# Substitutions in an antibody Fv against HypA

This site on HypA, a hydrogenase maturation factor from Corynebacterium, asks a binder to handle two kinds of chemistry at once. A helix displays aromatic rings next to arginine, with aliphatic and acidic loops around it, so covering the nonpolar surface risks burying charges without partners.

The target sequence is: MASNLPIRVGDVHEVALATQLAAVVKRAAQGRPVARINVEIGALRQVVPASLHYAWRFVSRETSLEDSELALEFLPCIIRCDCGFEGGMNGEYSVLCPECGRPGTVIQGEEFRVIDIEVLRSR

The starting Fv is: VH: EVQLVQSGAEVKKPGSSVKVSCKASGGTLSNYGLSWVRQAPGQGLEWMGVIWVSPSYTNYAQKFQGRVTITADESTSTAYMELSSLRSEDTAVYYCARDKPGYDGFDYWGQGTLVTVSS VL: NFMLTQPHSVSESPGKTVTISCTRSSIEFDIYFFQWYQQRPGSAPTTVIFESKKRPSGVPDRFSGSIDSSSNSASLTISGLKTEDEADYYCQSFDISAEVDVFGGGTKLTVL

Co-folded model of the target and the binder:
Amino acid sequence: MASNLPIRVGDVHEVALATQLAAVVKRAAQGRPVARINVEIGALRQVVPASLHYAWRFVSRETSLEDSELALEFLPCIIRCDCGFEGGMNGEYSVLCPECGRPGTVIQGEEFRVIDIEVLRSR
Amino acid sequence: EVQLVQSGAEVKKPGSSVKVSCKASGGTLSNYGLSWVRQAPGQGLEWMGVIWVSPSYTNYAQKFQGRVTITADESTSTAYMELSSLRSEDTAVYYCARDKPGYDGFDYWGQGTLVTVSS
Amino acid sequence: NFMLTQPHSVSESPGKTVTISCTRSSIEFDIYFFQWYQQRPGSAPTTVIFESKKRPSGVPDRFSGSIDSSSNSASLTISGLKTEDEADYYCQSFDISAEVDVFGGGTKLTVL
Repeated sequence: MASNLPIRVGDVHEVALATQLAAVVKRAAQGRPVARINVEIGALRQVVPASLHYAWRFVSRETSLEDSELALEFLPCIIRCDCGFEGGMNGEYSVLCPECGRPGTVIQGEEFRVIDIEVLRSR
Repeated sequence: EVQLVQSGAEVKKPGSSVKVSCKASGGTLSNYGLSWVRQAPGQGLEWMGVIWVSPSYTNYAQKFQGRVTITADESTSTAYMELSSLRSEDTAVYYCARDKPGYDGFDYWGQGTLVTVSS
Repeated sequence: NFMLTQPHSVSESPGKTVTISCTRSSIEFDIYFFQWYQQRPGSAPTTVIFESKKRPSGVPDRFSGSIDSSSNSASLTISGLKTEDEADYYCQSFDISAEVDVFGGGTKLTVL
């Protein structure tokens, strides 16, 4: 029935995130031009920085967000396990406990949120 | 103003490795991508790879996968590109170029480093 | 991955206008920008156009960029050609799906 299709606009993870981000920022800015957007992103979101920055330029083009700087802070994955382990999973996107091998509860690493925005003063 | 200052020219034998440095003066490497681009004599520009320090991310062109390693030292605002198993066709000028958030493309280029691979 | 194709060379007389094309092999229309770099012999490249149409500070307004979606291409136009414009010109774009930067093969501009 369906065959493999080529990659399309909107299939790229970072484009979807940039679109959601633009909606949030536009609401917060209330029509004011935006200079800088500070965003926290969890490691489990698996965001590629270059791709998100590129997608932001595309999504913000010809809007009140044009020329805004996207400032990203990435947060590591931290899990808690019933075995007593709690810690970071540096270098891996696994949520498996390194002590017992069972899936842990994610307590950090799923963030995607605007921390603040800096607006330009109009004249 | 930001300047990208690269290490000096090198002459290498086939099979050896080279490590080229790129220091950002007047700024830091935090929040910027730094790409390496090479140009063989009489040839065009060829992208090799990128490093982002925060978050930690590297990516390499498939052609160089397994031979190139790009690293950075935030304390000195310096990036490094190491190319191993050198061959004569690796003779080129190697540039670093900064990929600034909010500026699509490269906003600053290093002066270039000539690496000559000869027996 | 897509490829960017440029003519190998173009030439034109001082005072005239030249256009350099850059054609992308993939047709994913809605997610792309093109950059243009000038490289004089013995020098590092410098940016003359970014985000398809924008000029960095200090680049003369006789340099302009455009996009033609129907042919999946971009163009660099240089009006009022000067002998100092004789250089190699490269287009570049980011392949968001492969997460790599792609350069065109370059175009040598001769001003006769």

All structures and binding effects here come from computation, not measurement. HC and LC denote the binder's heavy and light chains, numbered sequentially along each chain. Each mutant is built on and compared with the reference, the best design up to that point.

## CDR-L3 and the heavy-chain loops

LC F94S probably leaves the Fv binding far less tightly than the starting reference. LC Phe94, in CDR-L3, lies against Ala50, Ser51 and Tyr54 of the target helix, and with serine the complex cannot be modelled reliably. A small polar side chain presumably cannot replace the ring's broad surface.

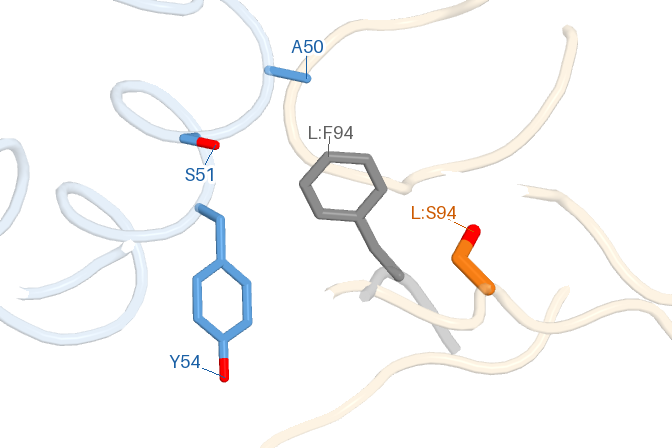
LC F94S, with the old side chain in gray, the new one in orange, and target Ala50, Ser51 and Tyr54 in blue. Dashes in these pictures mark polar contacts in a single prediction; the description keeps to bonds found in a majority of the models.

The HC D107G mutant is predicted to bind more tightly, and it becomes the reference. Neither residue at this CDR-H3 position holds a steady target contact. Elsewhere, HC Asn31 gains a hydrogen bond to the backbone of target Leu72, HC Tyr32 gains one to target Glu69, and LC Phe29 meets target Val12, while HC Pro101 leaves target His53. The benefit looks indirect, perhaps through a change in how the loop sits.

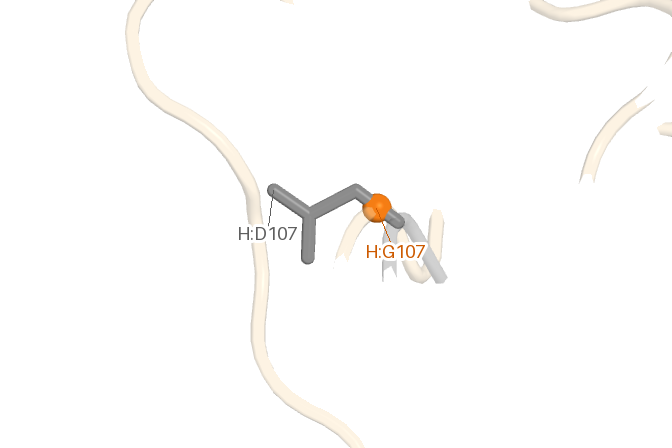
HC D107G, with no target residue near enough to draw.

Carrying HC S54T, the Fv is expected to attach with about equal firmness, so serine stays. In CDR-H2, the serine only grazes target Phe74, and threonine makes no lasting contact. There seems to be little here to lose.

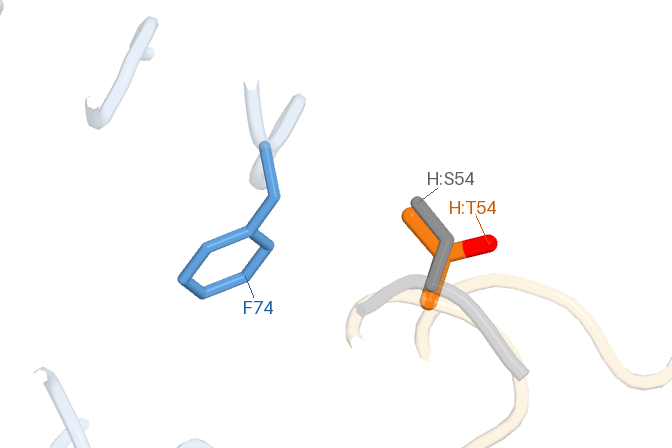
HC S54T beside target Phe74.

## CDR-L1 and CDR-L2

The computed affinity of LC D30K comes out behind the reference. The CDR-L1 aspartate rests against target Val9, whereas lysine merely brushes target Phe58, and LC Phe94 loses its contact with target Ser51. A long, positive side chain may be awkward near target Arg8. The aspartate is retained.

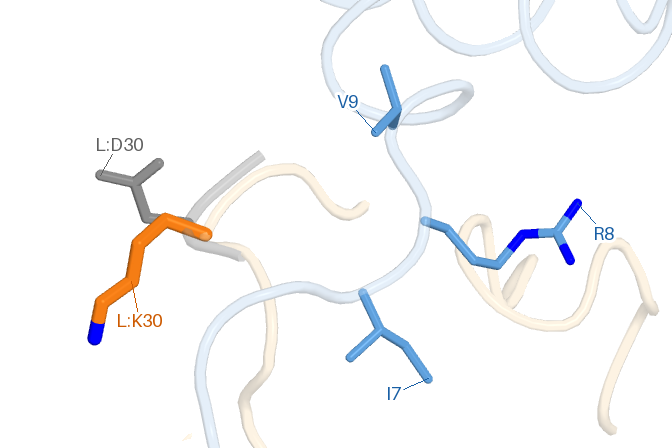
LC D30K with target Ile7, Arg8 and Val9.

With LC E51D, binding is expected to stay level, and the reference stands. Both acids at this CDR-L2 position make only glancing contact with target Arg57, so keeping the charge on a shorter arm apparently matters little. HC Asn31 loses its hydrogen bond to the backbone of target Leu72 without evident cost.

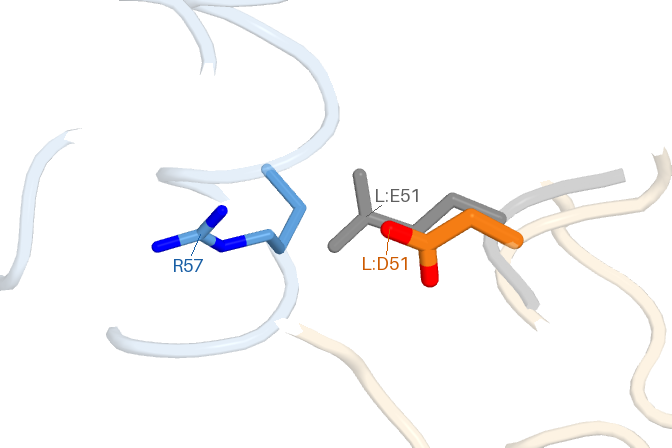
LC E51D beside target Arg57.

With LC F33A in place, the Fv is predicted to bind far worse. LC Phe33, in CDR-L1, nestles among target Tyr54, Arg57, Phe58 and Arg61, and its backbone hydrogen-bonds to that tyrosine. The alanine mutant yields no dependable bound arrangement. Since alanine keeps the same backbone groups, the likely loss is the ring, which suits both aromatic neighbours and the flat faces of arginines.

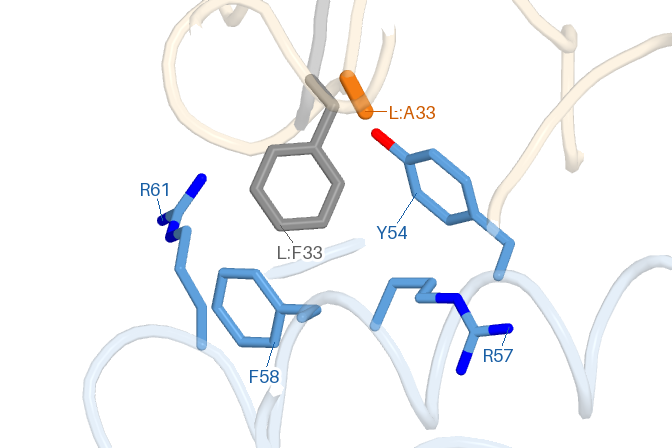
LC F33A among target Tyr54, Arg57, Phe58 and Arg61.

LC K54I probably leaves the Fv binding less tightly, and it is set aside. The CDR-L2 lysine forms a salt bridge with target Glu66, while isoleucine finds no stable partner. LC Ile31 also trades its contact with target Val9 for a backbone hydrogen bond to target Tyr54. The simplest reading is that this acidic loop favors a positive charge opposite it.

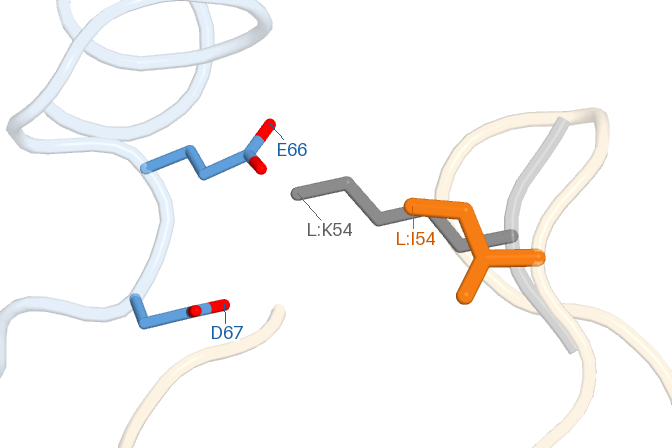
LC K54I with target Glu66 and Asp67.

The LC I31W mutant is modelled as binding about as tightly as the reference, which is kept. In CDR-L1, isoleucine touches target Val9 and Phe58. Tryptophan keeps the phenylalanine contact, reaches target Val15 instead of Val9, and hydrogen-bonds through its backbone to target Tyr54. The extra bulk appears to exchange one nonpolar contact for another.

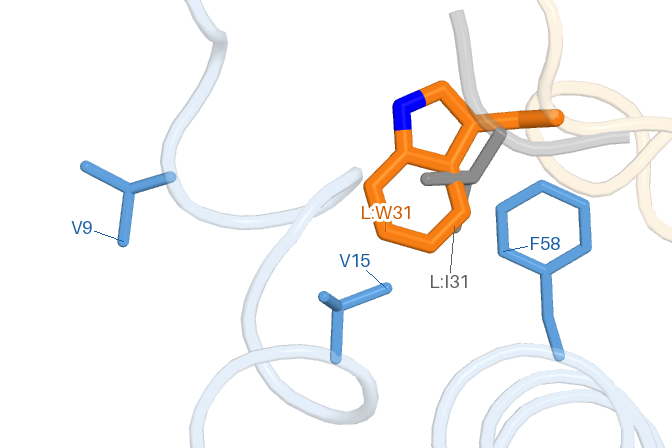
LC I31W with target Val9, Val15 and Phe58.

## The CDR3 loops at the target helix

Carrying HC D104L, the Fv is expected to attach more firmly, and this mutant becomes the reference. The CDR-H3 aspartate lies against target Tyr54; leucine keeps that contact and extends to target Arg57. One might want an acid near arginine, but the aspartate makes no salt bridge there. Leucine probably suits the ring and the arginine's aliphatic stem, and costs less to remove from water. The gain comes although HC Asn31, HC Tyr32 and LC Phe29 lose their contacts with target Leu72, Glu69 and Val12, respectively.

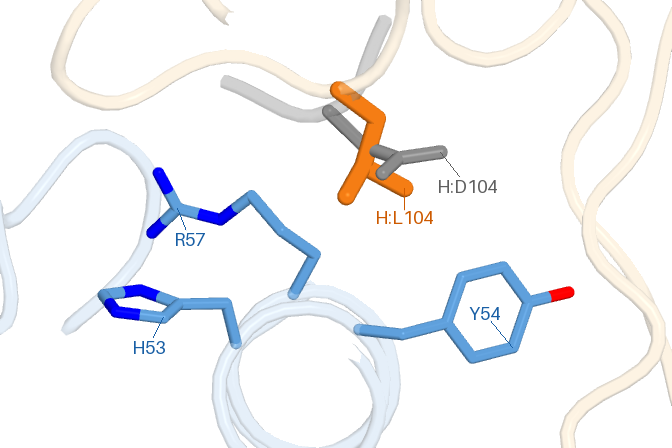
HC D104L with target His53, Tyr54 and Arg57.

Set against this reference, the predicted affinity of LC F94V falls behind, so phenylalanine stays. The ring spans target Ala50 and Tyr54, whereas valine reaches only the tyrosine. A new backbone hydrogen bond from LC Ile31 to target Tyr54 does not make up the difference. Taken with the serine mutant, this suggests that the position needs size as well as hydrophobicity.

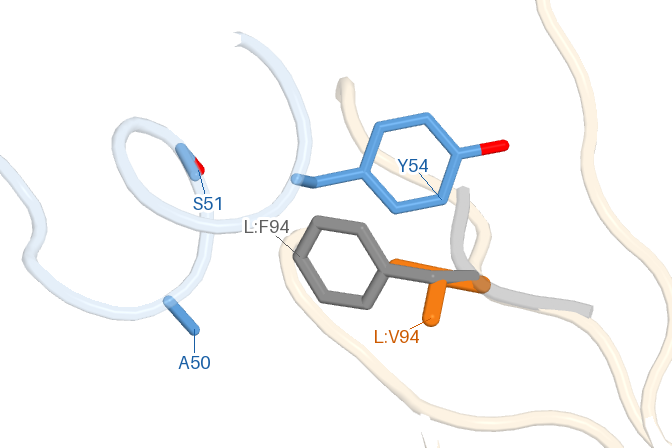
LC F94V with target Ala50, Ser51 and Tyr54.

## Along CDR-L1

With LC I31L, binding is expected to remain level with the reference. By now the isoleucine only skims target Phe58 and Arg61. Leucine settles against that phenylalanine and makes a backbone hydrogen bond to target Tyr54, while LC Lys54 gains packing with target Glu66 and LC Ser97 with target Ile7. The added contacts do not explain the flat result, and the substitution is not kept.

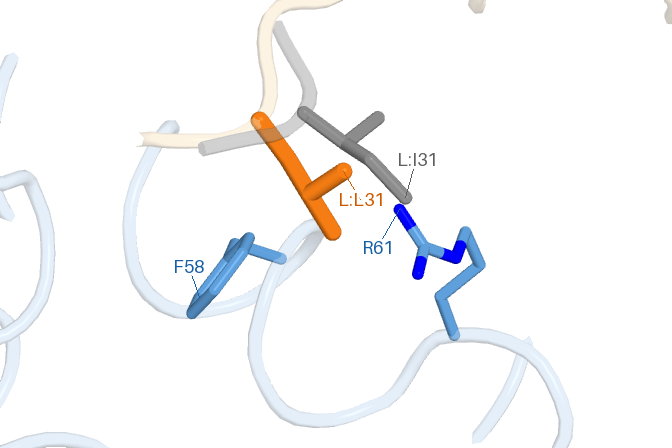
LC I31L beside target Phe58 and Arg61.

With LC D30G in place, the Fv plausibly binds much the same, and the reference holds. The aspartate here lightly touches target Arg8, Val9, Gly10 and Phe58, and glycine has no persistent contact. If the acid is dispensable, the earlier lysine penalty more likely reflects what lysine adds than what it replaces.

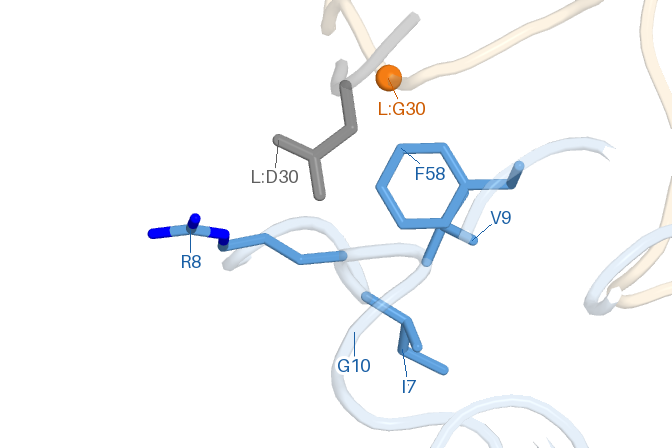
LC D30G with target Ile7, Arg8, Val9, Gly10 and Phe58.

## CDR-H2 and the CDR3 loops

HC S56G probably leaves the Fv binding more tightly, and it is carried into the reference. Neither serine nor glycine at this CDR-H2 position engages the target steadily, yet LC Phe29 now sits against target Ile7 and LC Lys54 against target Glu66. Glycine may permit a turn that seats the Fv better, although the contacts alone do not establish a cause.

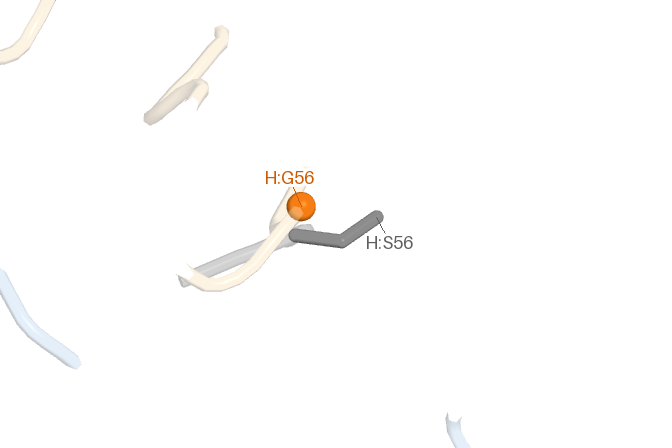
HC S56G, with no target residue within drawing distance.

The HC G102N mutant is predicted to bind about as tightly as the reference, so glycine remains. In CDR-H3, glycine grazes target Arg57, Ser68 and Glu69. Asparagine hydrogen-bonds to the backbone of target Asp67 and Glu69 and leans on the latter. However, LC Lys54 loses its packing with target Glu66 and its salt bridge to target Asp67, and LC Phe94 leaves target Ser51. Gains and losses may cancel.

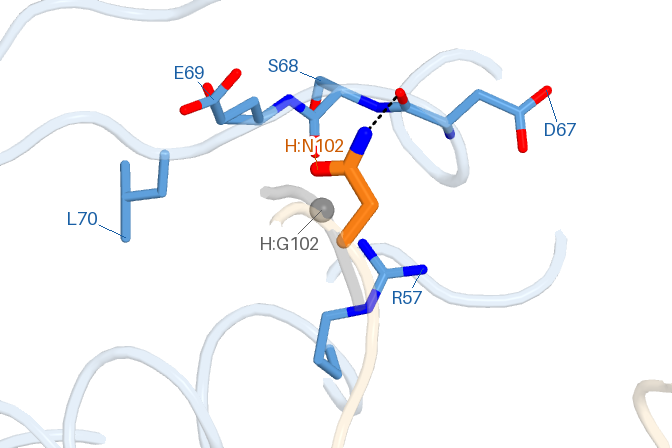
HC G102N with target Arg57, Asp67, Ser68, Glu69 and Leu70.

Carrying LC S97T, the Fv is expected to attach with similar firmness, and the reference is unchanged. The CDR-L3 serine has no regular partner, threonine just reaches target Ile7, and LC Ile31 regains target Val9. The added methyl group presumably buries too little surface to matter.

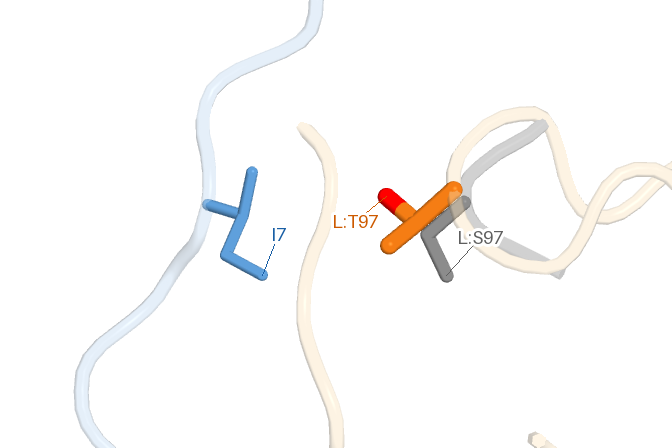
LC S97T beside target Ile7.

The computed affinity of HC S54V trails the reference. Serine only brushes target Pro49 and Phe74, while valine makes fuller contact with that phenylalanine, so the contacts do not explain the decline. Similarly shaped threonine is tolerated in an earlier reference, which hints that the hydroxyl helps, perhaps through solvation or loop shape.

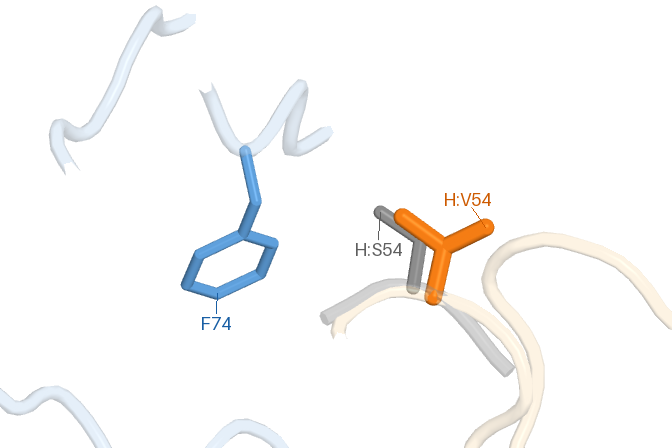
HC S54V beside target Phe74.

## The whole interface

The best design of the series combines HC S56G, D104L and D107G with the starting LC, and it is predicted to bind far better than the start.

Its sequence is: VH: EVQLVQSGAEVKKPGSSVKVSCKASGGTLSNYGLSWVRQAPGQGLEWMGVIWVSPGYTNYAQKFQGRVTITADESTSTAYMELSSLRSEDTAVYYCARDKPGYLGFGYWGQGTLVTVSS VL: NFMLTQPHSVSESPGKTVTISCTRSSIEFDIYFFQWYQQRPGSAPTTVIFESKKRPSGVPDRFSGSIDSSSNSASLTISGLKTEDEADYYCQSFDISAEVDVFGGGTKLTVL

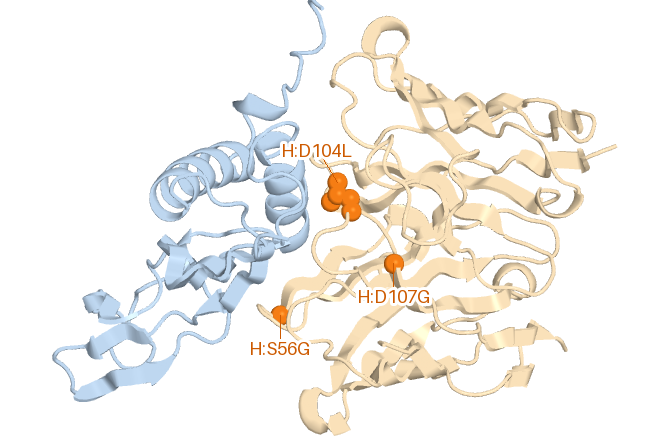
The final complex, with HypA in pale blue, the Fv in pale orange, and side chains that differ from the start as orange spheres.

The predictions favor large nonpolar side chains over the target helix around Tyr54: phenylalanine at LC 33 and LC 94, and leucine over aspartate at HC 104. LC Ile96 adds to this patch, while HC Trp52, Pro55 and Tyr57 surround target Pro49, though no mutant tests those positions. At the charged edge, the models favor lysine at LC 54 opposite target Glu66 and Asp67, and accept either acid at LC 51 near target Arg57. Away from direct contact, they prefer glycine at HC 56 and HC 107.

They argue against shrinking either of those phenylalanines, replacing LC Lys54 with a hydrophobic residue such as isoleucine, or placing lysine at LC 30 or valine at HC 54. LC 31 accepts several hydrophobic side chains, and extra contacts at the rim do not reliably raise predicted affinity. Above all, the models favor keeping the helix well covered and the neighbouring acidic loop paired with a positive charge.